Interviewer: The starting design is a 79-residue minibinder against a MarR family transcriptional regulator from Enterobacterales.

Target: MVNNTELNILKLLASRNDVNWNWYNLDRAMSKRKMDGVGNVARLIRGLSEAGLVDIIPRTPAGMDHYQISEQGSRLLEELDHQDLIQTDLS

Starting binder: SEADAIFARKLPEIRRRHERIDRALNAAIAELRALPPTPETRANLAEALRMKRFNERDLRGKLELGDPDYEAPDDEDDD

Folding the sequences together gives this model.
């Protein structure tokens, strides 16, 4: 089970699937929304990836990894939305 | 003013955060510049350079406004 900060990151990633998220632009988007975890994106994404909820997509031949919500992460959000138990500032 | 005092108290952390970001971006840029200039390398380099310019504009805006909550816009047009 993910903590509230990790859950809010998943919601952010899912809300803009047209964005090539990386550590910098995700950190900025979190800062804009006054989310917890600003400055800790790499650690938080690593934890989400280890839990299977985020895919980390390396750039070839080098560059800033991109992030996207995994299929498992999307299913988690759908399950929680069905329960209608947790409302965050994500519209 | 009280707002000025709050900003002054937060400024060292703001500078440290932006400096850490700048160093990480510079490292990525240096790695990419050391590689053959393929279309993929050029695209990844352009991404890193764009993020570096955003970080610089973000810090500048915070300093000029004295506002720790200022965020540079992502979609700013050329002047």
């Amino acid at each position: 089970m993910v903590n509230n900060t990790e859950l809010n990151i998943l919601k952010l990633l899912a809300s803009r699937n047209d964005v090539n998220w990386n550590w910098y632009n995700l950190d900025r988007a979190m800062s804009k929304r006054k989310m917890d975890g600003v400055g800790n994106v790499a650690r938080l994404i690593r934890g989400l990836s280890e839990a299977g909820l985020v895919d980390i997509i390396p750039r070839t031949p080098a560059g800033m990894d991109h992030y996207q919500i995994s299929e498992q992460g999307s299913r988690l959000l759908e399950e929680l939305d069905h329960q209608d138990l947790i409302q965050t500032d994500l519209s | 003013s009280e707002a000025d005092a709050i900003f002054a108290r937060k400024l060292p952390e703001i500078r440290r955060r932006h400096e850490r970001i700048d160093r990480a971006l510079n490292a990525a840029i240096a790695e990419l510049r050391a590689l053959p200039p393929t279309p993929e390398t050029r695209a990844n380099l352009a991404e890193a350079l764009r993020m570096k310019r955003f970080n610089e504009r973000d810090l500048r805006g915070k300093l000029e406004l004295g506002d720790p909550d200022y965020e540079a816009p992502d979609d700013e047009d050329d002047d």

How does it sit?

Designer: Every structure and outcome here is computed, and none is measured. The binder's first two helices lie over the target's Trp23 and Tyr24 and reach the stretch from target Arg59 to His66, which is mostly loop. The binder's acidic tail runs past target Arg28, Lys32 and Lys34.

Interviewer: The first round is N44D. Is predicted binding up, down or flat?

Designer: Far down, in the prediction. Binder Asn44, on helix 2, rests against target Arg59 and hydrogen-bonds to the backbone of Thr60 and Ala62. With aspartate, the binder cannot be placed reliably. Aspartate lacks the amide's hydrogen-bond donor, which that backbone may need.

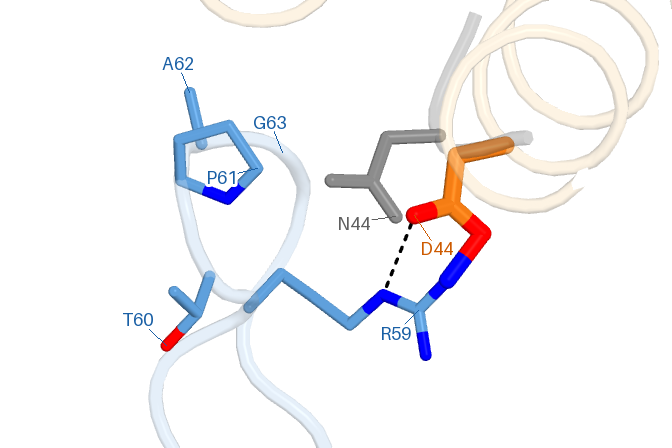
N44D beside target Arg59 to Gly63, with the old side chain gray, the new one orange and target residues blue. Here and below, any dashes link polar atoms that lie close in one sampled model; some don't hold up in repeat predictions, and the text doesn't count them.

Interviewer: Would R17M with L32I make predicted binding weaker than the starting design's, or stronger?

Designer: Probably neither; predicted binding is roughly equal, so the pair is dropped. On helix 1, binder Arg17 forms a salt bridge with target Asp27, whereas methionine only grazes Arg28. Isoleucine keeps leucine's contacts with target Ala62 and Gly63. Binder Thr41 gains contact with target Pro61, perhaps offsetting trouble at target Arg28, which loses its bonds to the tail and has the binder's like-charged Lys62 nearby.

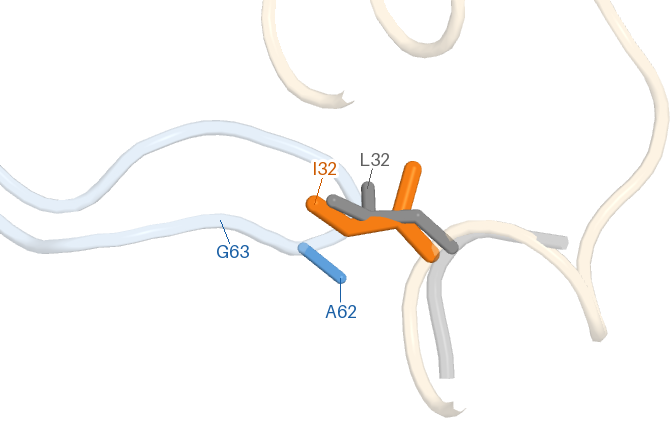
L32I beside target Ala62 and Gly63.

Interviewer: Can I order M51F without worrying about losing predicted binding?

Designer: No, predicted binding drops sharply. Binder Met51, on helix 2, lies against target Tyr24. Phenylalanine keeps that contact and adds Met64, but binder Glu47 loses its hydrogen bond to target His66. The ring may crowd its neighbours, even though new contacts appear elsewhere.

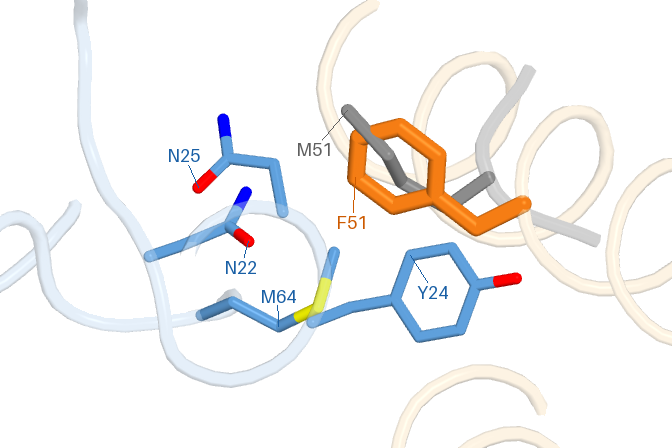
M51F among target Asn22, Tyr24, Asn25 and Met64.

Interviewer: Is N55M a favourable change?

Designer: No, it is predicted to be very unfavourable. Binder Asn55, on helix 2, touches target Tyr24 and shares a backbone hydrogen bond with it. Methionine leaves the binder without a convincing position, suggesting that a short polar side chain fits better.

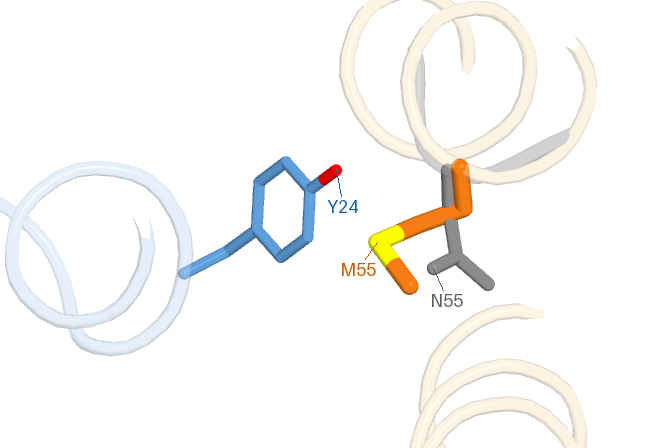
N55M beside target Tyr24, with the variant laid onto the earlier design's pose.

Interviewer: Would I21K help or hurt the interaction?

Designer: Hurt, and badly, as modelled. Binder Ile21, on helix 1, nestles against target Trp23 and Tyr24. The lysine variant yields no trustworthy complex, plausibly because burying a charge against those rings is costly.

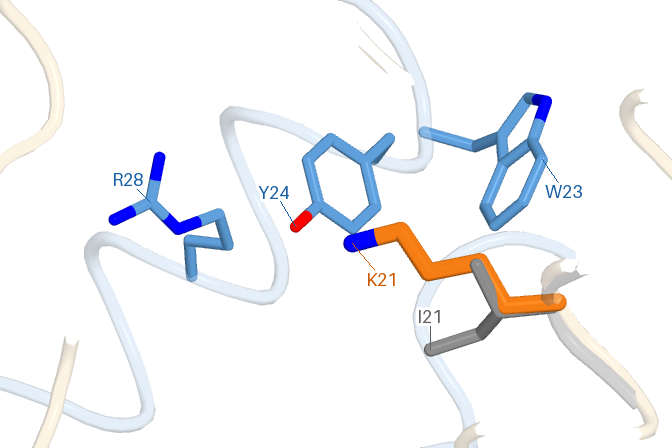
I21K near target Trp23, Tyr24 and Arg28, with the variant superimposed on the earlier pose.

Interviewer: Up, down or flat after F54W?

Designer: Predicted binding is a long way down. Binder Phe54, on helix 2, leans on target Tyr24, and with tryptophan the binder's placement becomes uncertain. The double ring may be too large for the space.

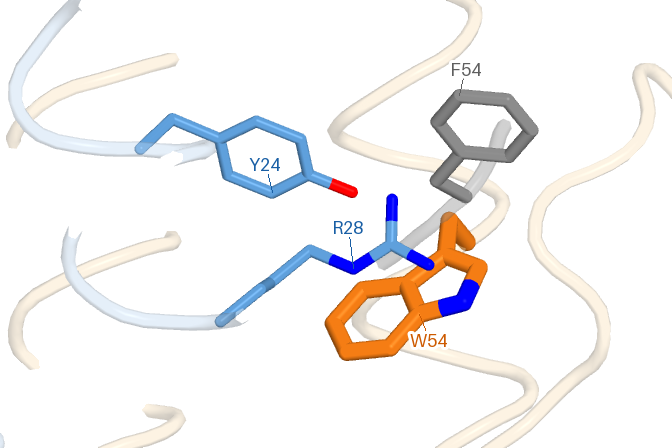
F54W beside target Tyr24 and Arg28.

Interviewer: Would L32F make modelled binding weaker or stronger?

Designer: Much weaker, by the prediction. Binder Leu32 meets the target loop at Ala62 and Gly63, while phenylalanine gives no dependable arrangement. That surface is largely backbone and may accommodate leucine or isoleucine more easily than a rigid ring.

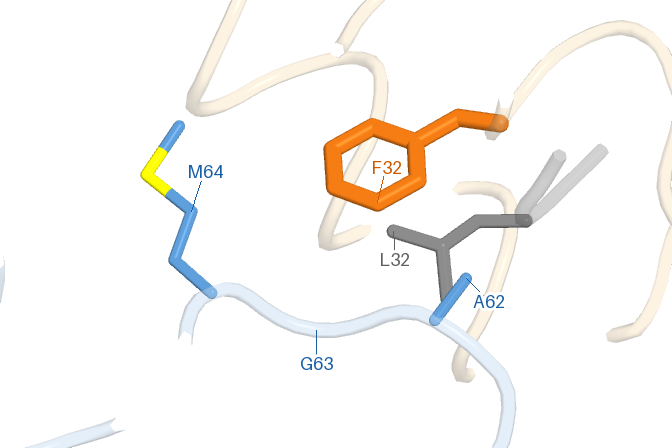
L32F beside target Ala62, Gly63 and Met64.

Interviewer: Can I order I21F without losing predicted binding?

Designer: No, a large drop is expected. Phenylalanine keeps target Trp23 but trades Tyr24 for Ala42. Contacts shift elsewhere too: binder Ala24 leaves target Trp23, and binder Ala28 replaces Leu32 against target Gly63. Together with the lysine result, this suggests position 21 needs the right shape as well as hydrophobicity.

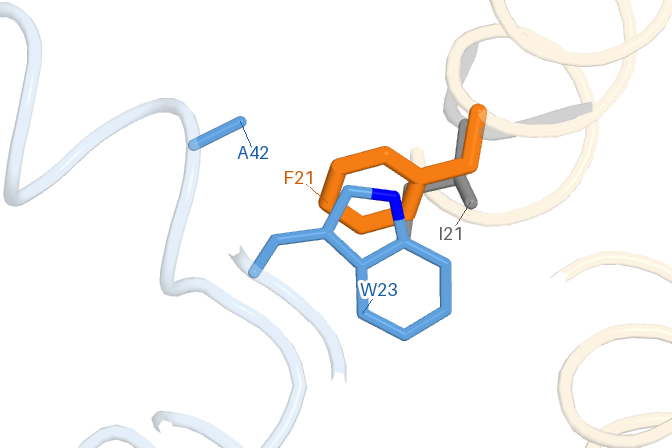
I21F near target Trp23 and Ala42, with the old binder laid onto the new pose.

Interviewer: Is R17L a favourable change?

Designer: No, the prediction is strongly unfavourable. Arginine's salt bridge to target Asp27 goes, and no clear binding mode emerges. Losing the charge may not be the whole explanation, since methionine is tolerated here alongside L32I. A long, flexible side chain may fit where branched leucine does not.

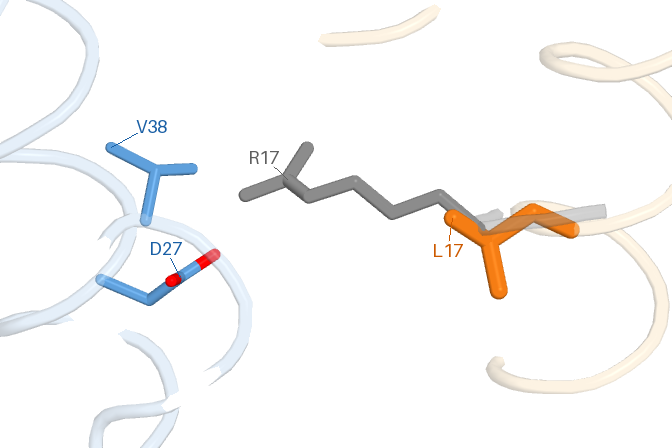
R17L near target Asp27 and Val38, with the variant overlaid on the earlier pose.

Interviewer: Would D22Q help or hurt?

Designer: Help, according to the prediction, and this variant becomes the current lead. Neither aspartate nor glutamine at this helix 1 position keeps contact with the target, and binder Glu71 no longer rests against target Ser31. The contacts don't explain the gain.

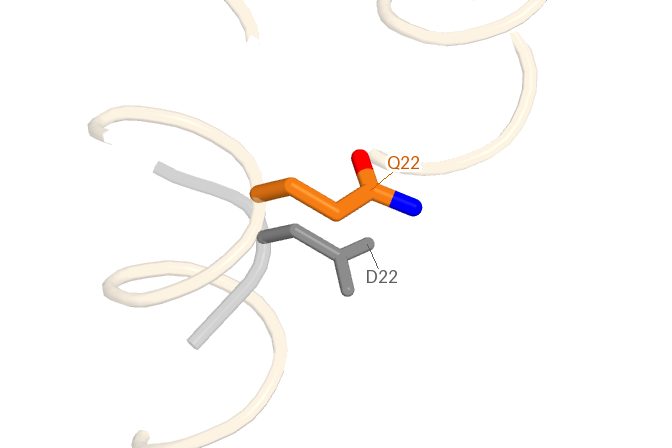
D22Q, with no target residue close enough to be drawn.

Interviewer: Adding E47I to that, is predicted binding up, down or flat?

Designer: Far down, in the prediction, so it is not carried forward. Binder Glu47, on helix 2, touches target Met64 and hydrogen-bonds to His66. Isoleucine cannot make that bond, which may be why the variant finds no reliable placement.

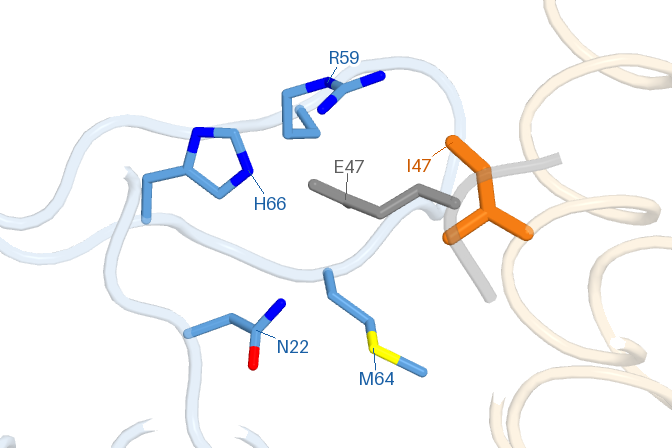
E47I among target Asn22, Arg59, Met64 and His66.

Interviewer: Would D4E with M51N make predicted binding weaker than the current lead's, or stronger?

Designer: Stronger, as computed, so both join D22Q in the current lead. Binder position 4, on helix 1, has no lasting target contact either way. Binder Asn51 keeps methionine's contact with target Tyr24 and adds a hydrogen bond to target Asn22. Binder Glu47 also gains a hydrogen bond to Asn22, though a salt bridge from binder Asp58 to target Arg28 is lost. The new polar network is a plausible cause, but neither change is tested alone.

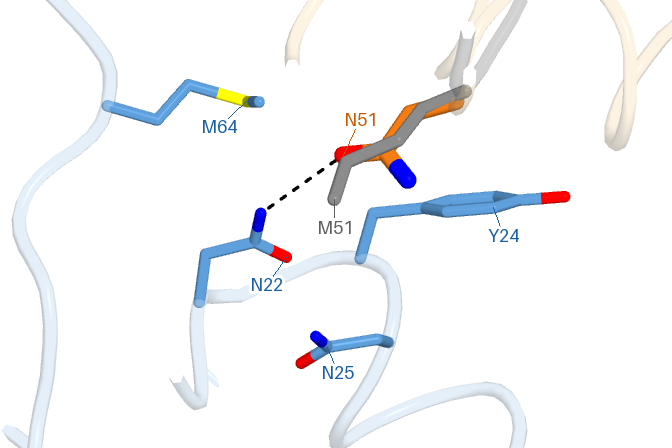
M51N among target Asn22, Tyr24, Asn25 and Met64.

Interviewer: Can I order F54Q on that lead without losing predicted binding?

Designer: Yes, predicted binding improves, and the change is kept. Glutamine touches target Tyr24 and Arg28, as phenylalanine does in the preceding lead. Binder Asp58 regains its salt bridge to target Arg28, binder Leu25 reaches target Tyr24, and binder Glu71 settles against Arg28 while losing its hydrogen bond to target Ser31. A slimmer, more flexible residue may leave Arg28 better placed for its acidic partners.

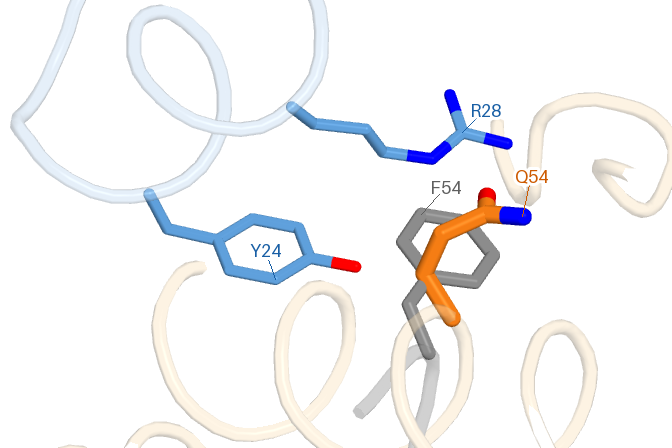
F54Q beside target Tyr24 and Arg28.

Interviewer: Is L25F a favourable change?

Designer: No, it is modelled as unfavourable. On helix 1, both side chains touch target Trp23, Tyr24 and Met64, but with phenylalanine binder Leu32 loses target Gly63. The extra bulk may nudge the helix away from the loop.

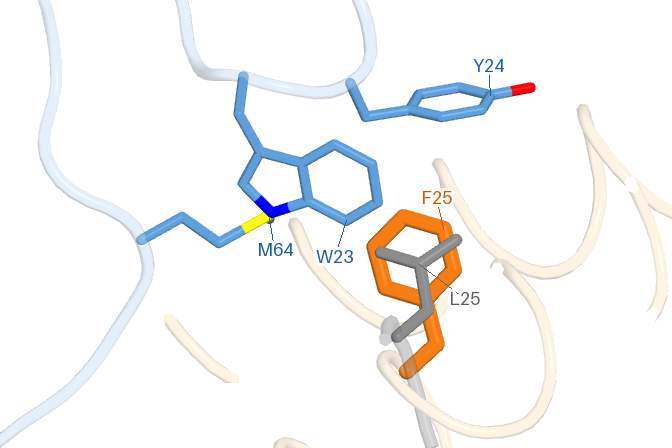
L25F among target Trp23, Tyr24 and Met64.

Interviewer: Would A24Y with Q54M help or hurt?

Designer: Neither, really, in the prediction, so the current lead stays. Tyrosine on helix 1 meets target Trp23 as alanine does, and methionine keeps glutamine's contacts with target Tyr24 and Arg28. Neither finds a new partner, which fits the flat result, although opposing effects could also cancel.

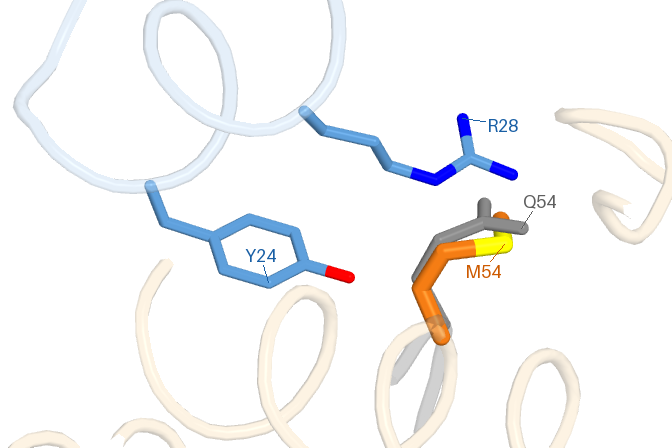
Q54M beside target Tyr24 and Arg28.

Interviewer: Up, down or flat after I14L with N51F?

Designer: Predicted binding is down. Binder position 14, on helix 1, makes no consistent contact before or after. Binder Phe51 lies against target Asn22, Tyr24 and Met64, but the hydrogen bonds from binder positions 47 and 51 to Asn22 disappear, and binder Glu47 fits less closely against target His66. Given M51F, the ring is the likelier cause.

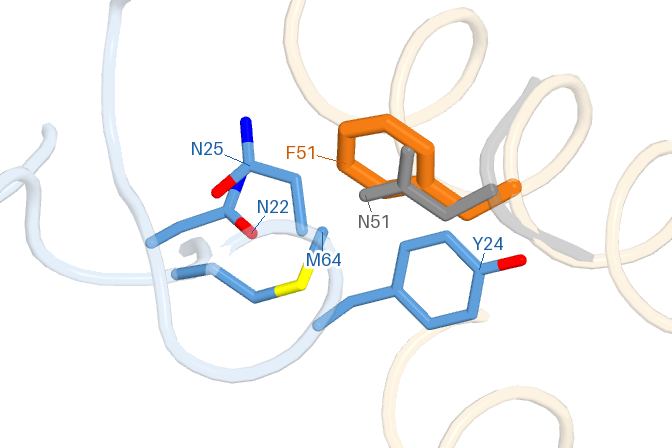
N51F among target Asn22, Tyr24, Asn25 and Met64.

Interviewer: Would E71Y make predicted binding weaker than the current lead's, or stronger?

Designer: Probably neither; the two are computed as roughly equal, and the change is not kept. In the binder's tail, Glu71 touches target Arg28 and Lys32 and forms a salt bridge with Arg28. Tyrosine touches both and swaps the salt bridge for a hydrogen bond to target Ser31, apparently an even trade.

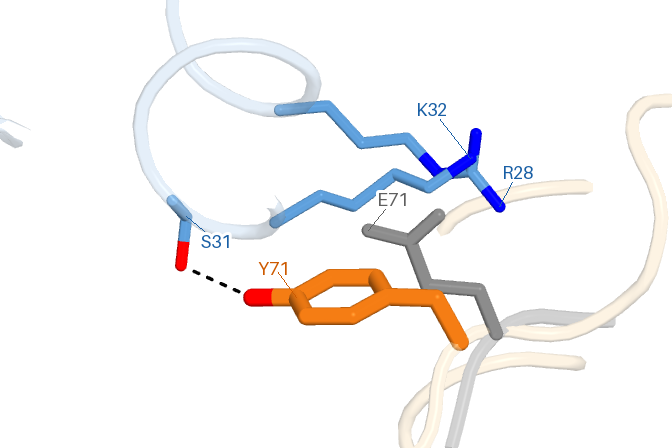
E71Y beside target Arg28, Ser31 and Lys32.

Interviewer: Can I order Q54H with E71Y without losing predicted binding?

Designer: Yes, binding is expected to hold steady, leaving the current lead in place. Histidine keeps target Tyr24 but loses Arg28, and binder Tyr71 makes the same trade as before. Since E71Y alone is neutral, histidine seems an acceptable substitute for glutamine.

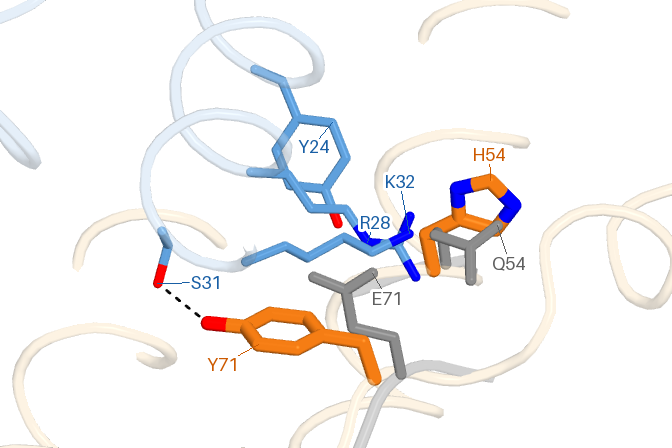
Q54H and E71Y near target Tyr24, Arg28, Ser31 and Lys32.

Interviewer: Which design is best overall?

Designer: The one carrying D4E, D22Q, M51N and F54Q. It is predicted to bind far better than the start, with a confidently modelled interface.

Final binder: SEAEAIFARKLPEIRRRHERIQRALNAAIAELRALPPTPETRANLAEALRNKRQNERDLRGKLELGDPDYEAPDDEDDD

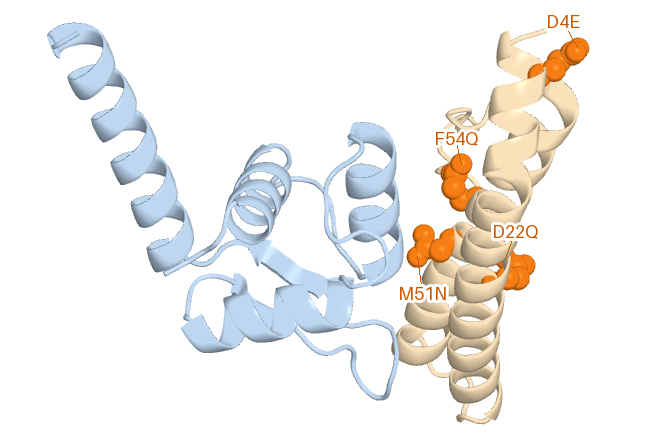
The whole final complex, with the target pale blue, the binder pale orange and side chains that differ from the start as orange spheres.

Interviewer: What does this target want from a binder?

Designer: The predictions favour medium-sized aliphatic side chains on the binder's helix 1: Ile21 and Leu25 against target Trp23 and Tyr24, and Leu32 against target Ala62 and Gly63. They also favour keeping binder Arg17, paired with target Asp27.

On helix 2 they favour polar residues that both pack and hydrogen-bond: Asn44 for the target loop's backbone, Glu47 for target Asn22 and His66, Asn51 for target Asn22, and Asn55 for target Tyr24. Glutamine suits binder position 54, and acidic residues at 58, 69 and 74 complement target Arg28 and Lys34, while position 71 also accepts tyrosine.

They disfavour phenylalanine at binder positions 21, 25, 32 and 51, tryptophan at 54, leucine at 17, lysine at 21, aspartate at 44, and the hydrophobic replacements tried at 47 and 55.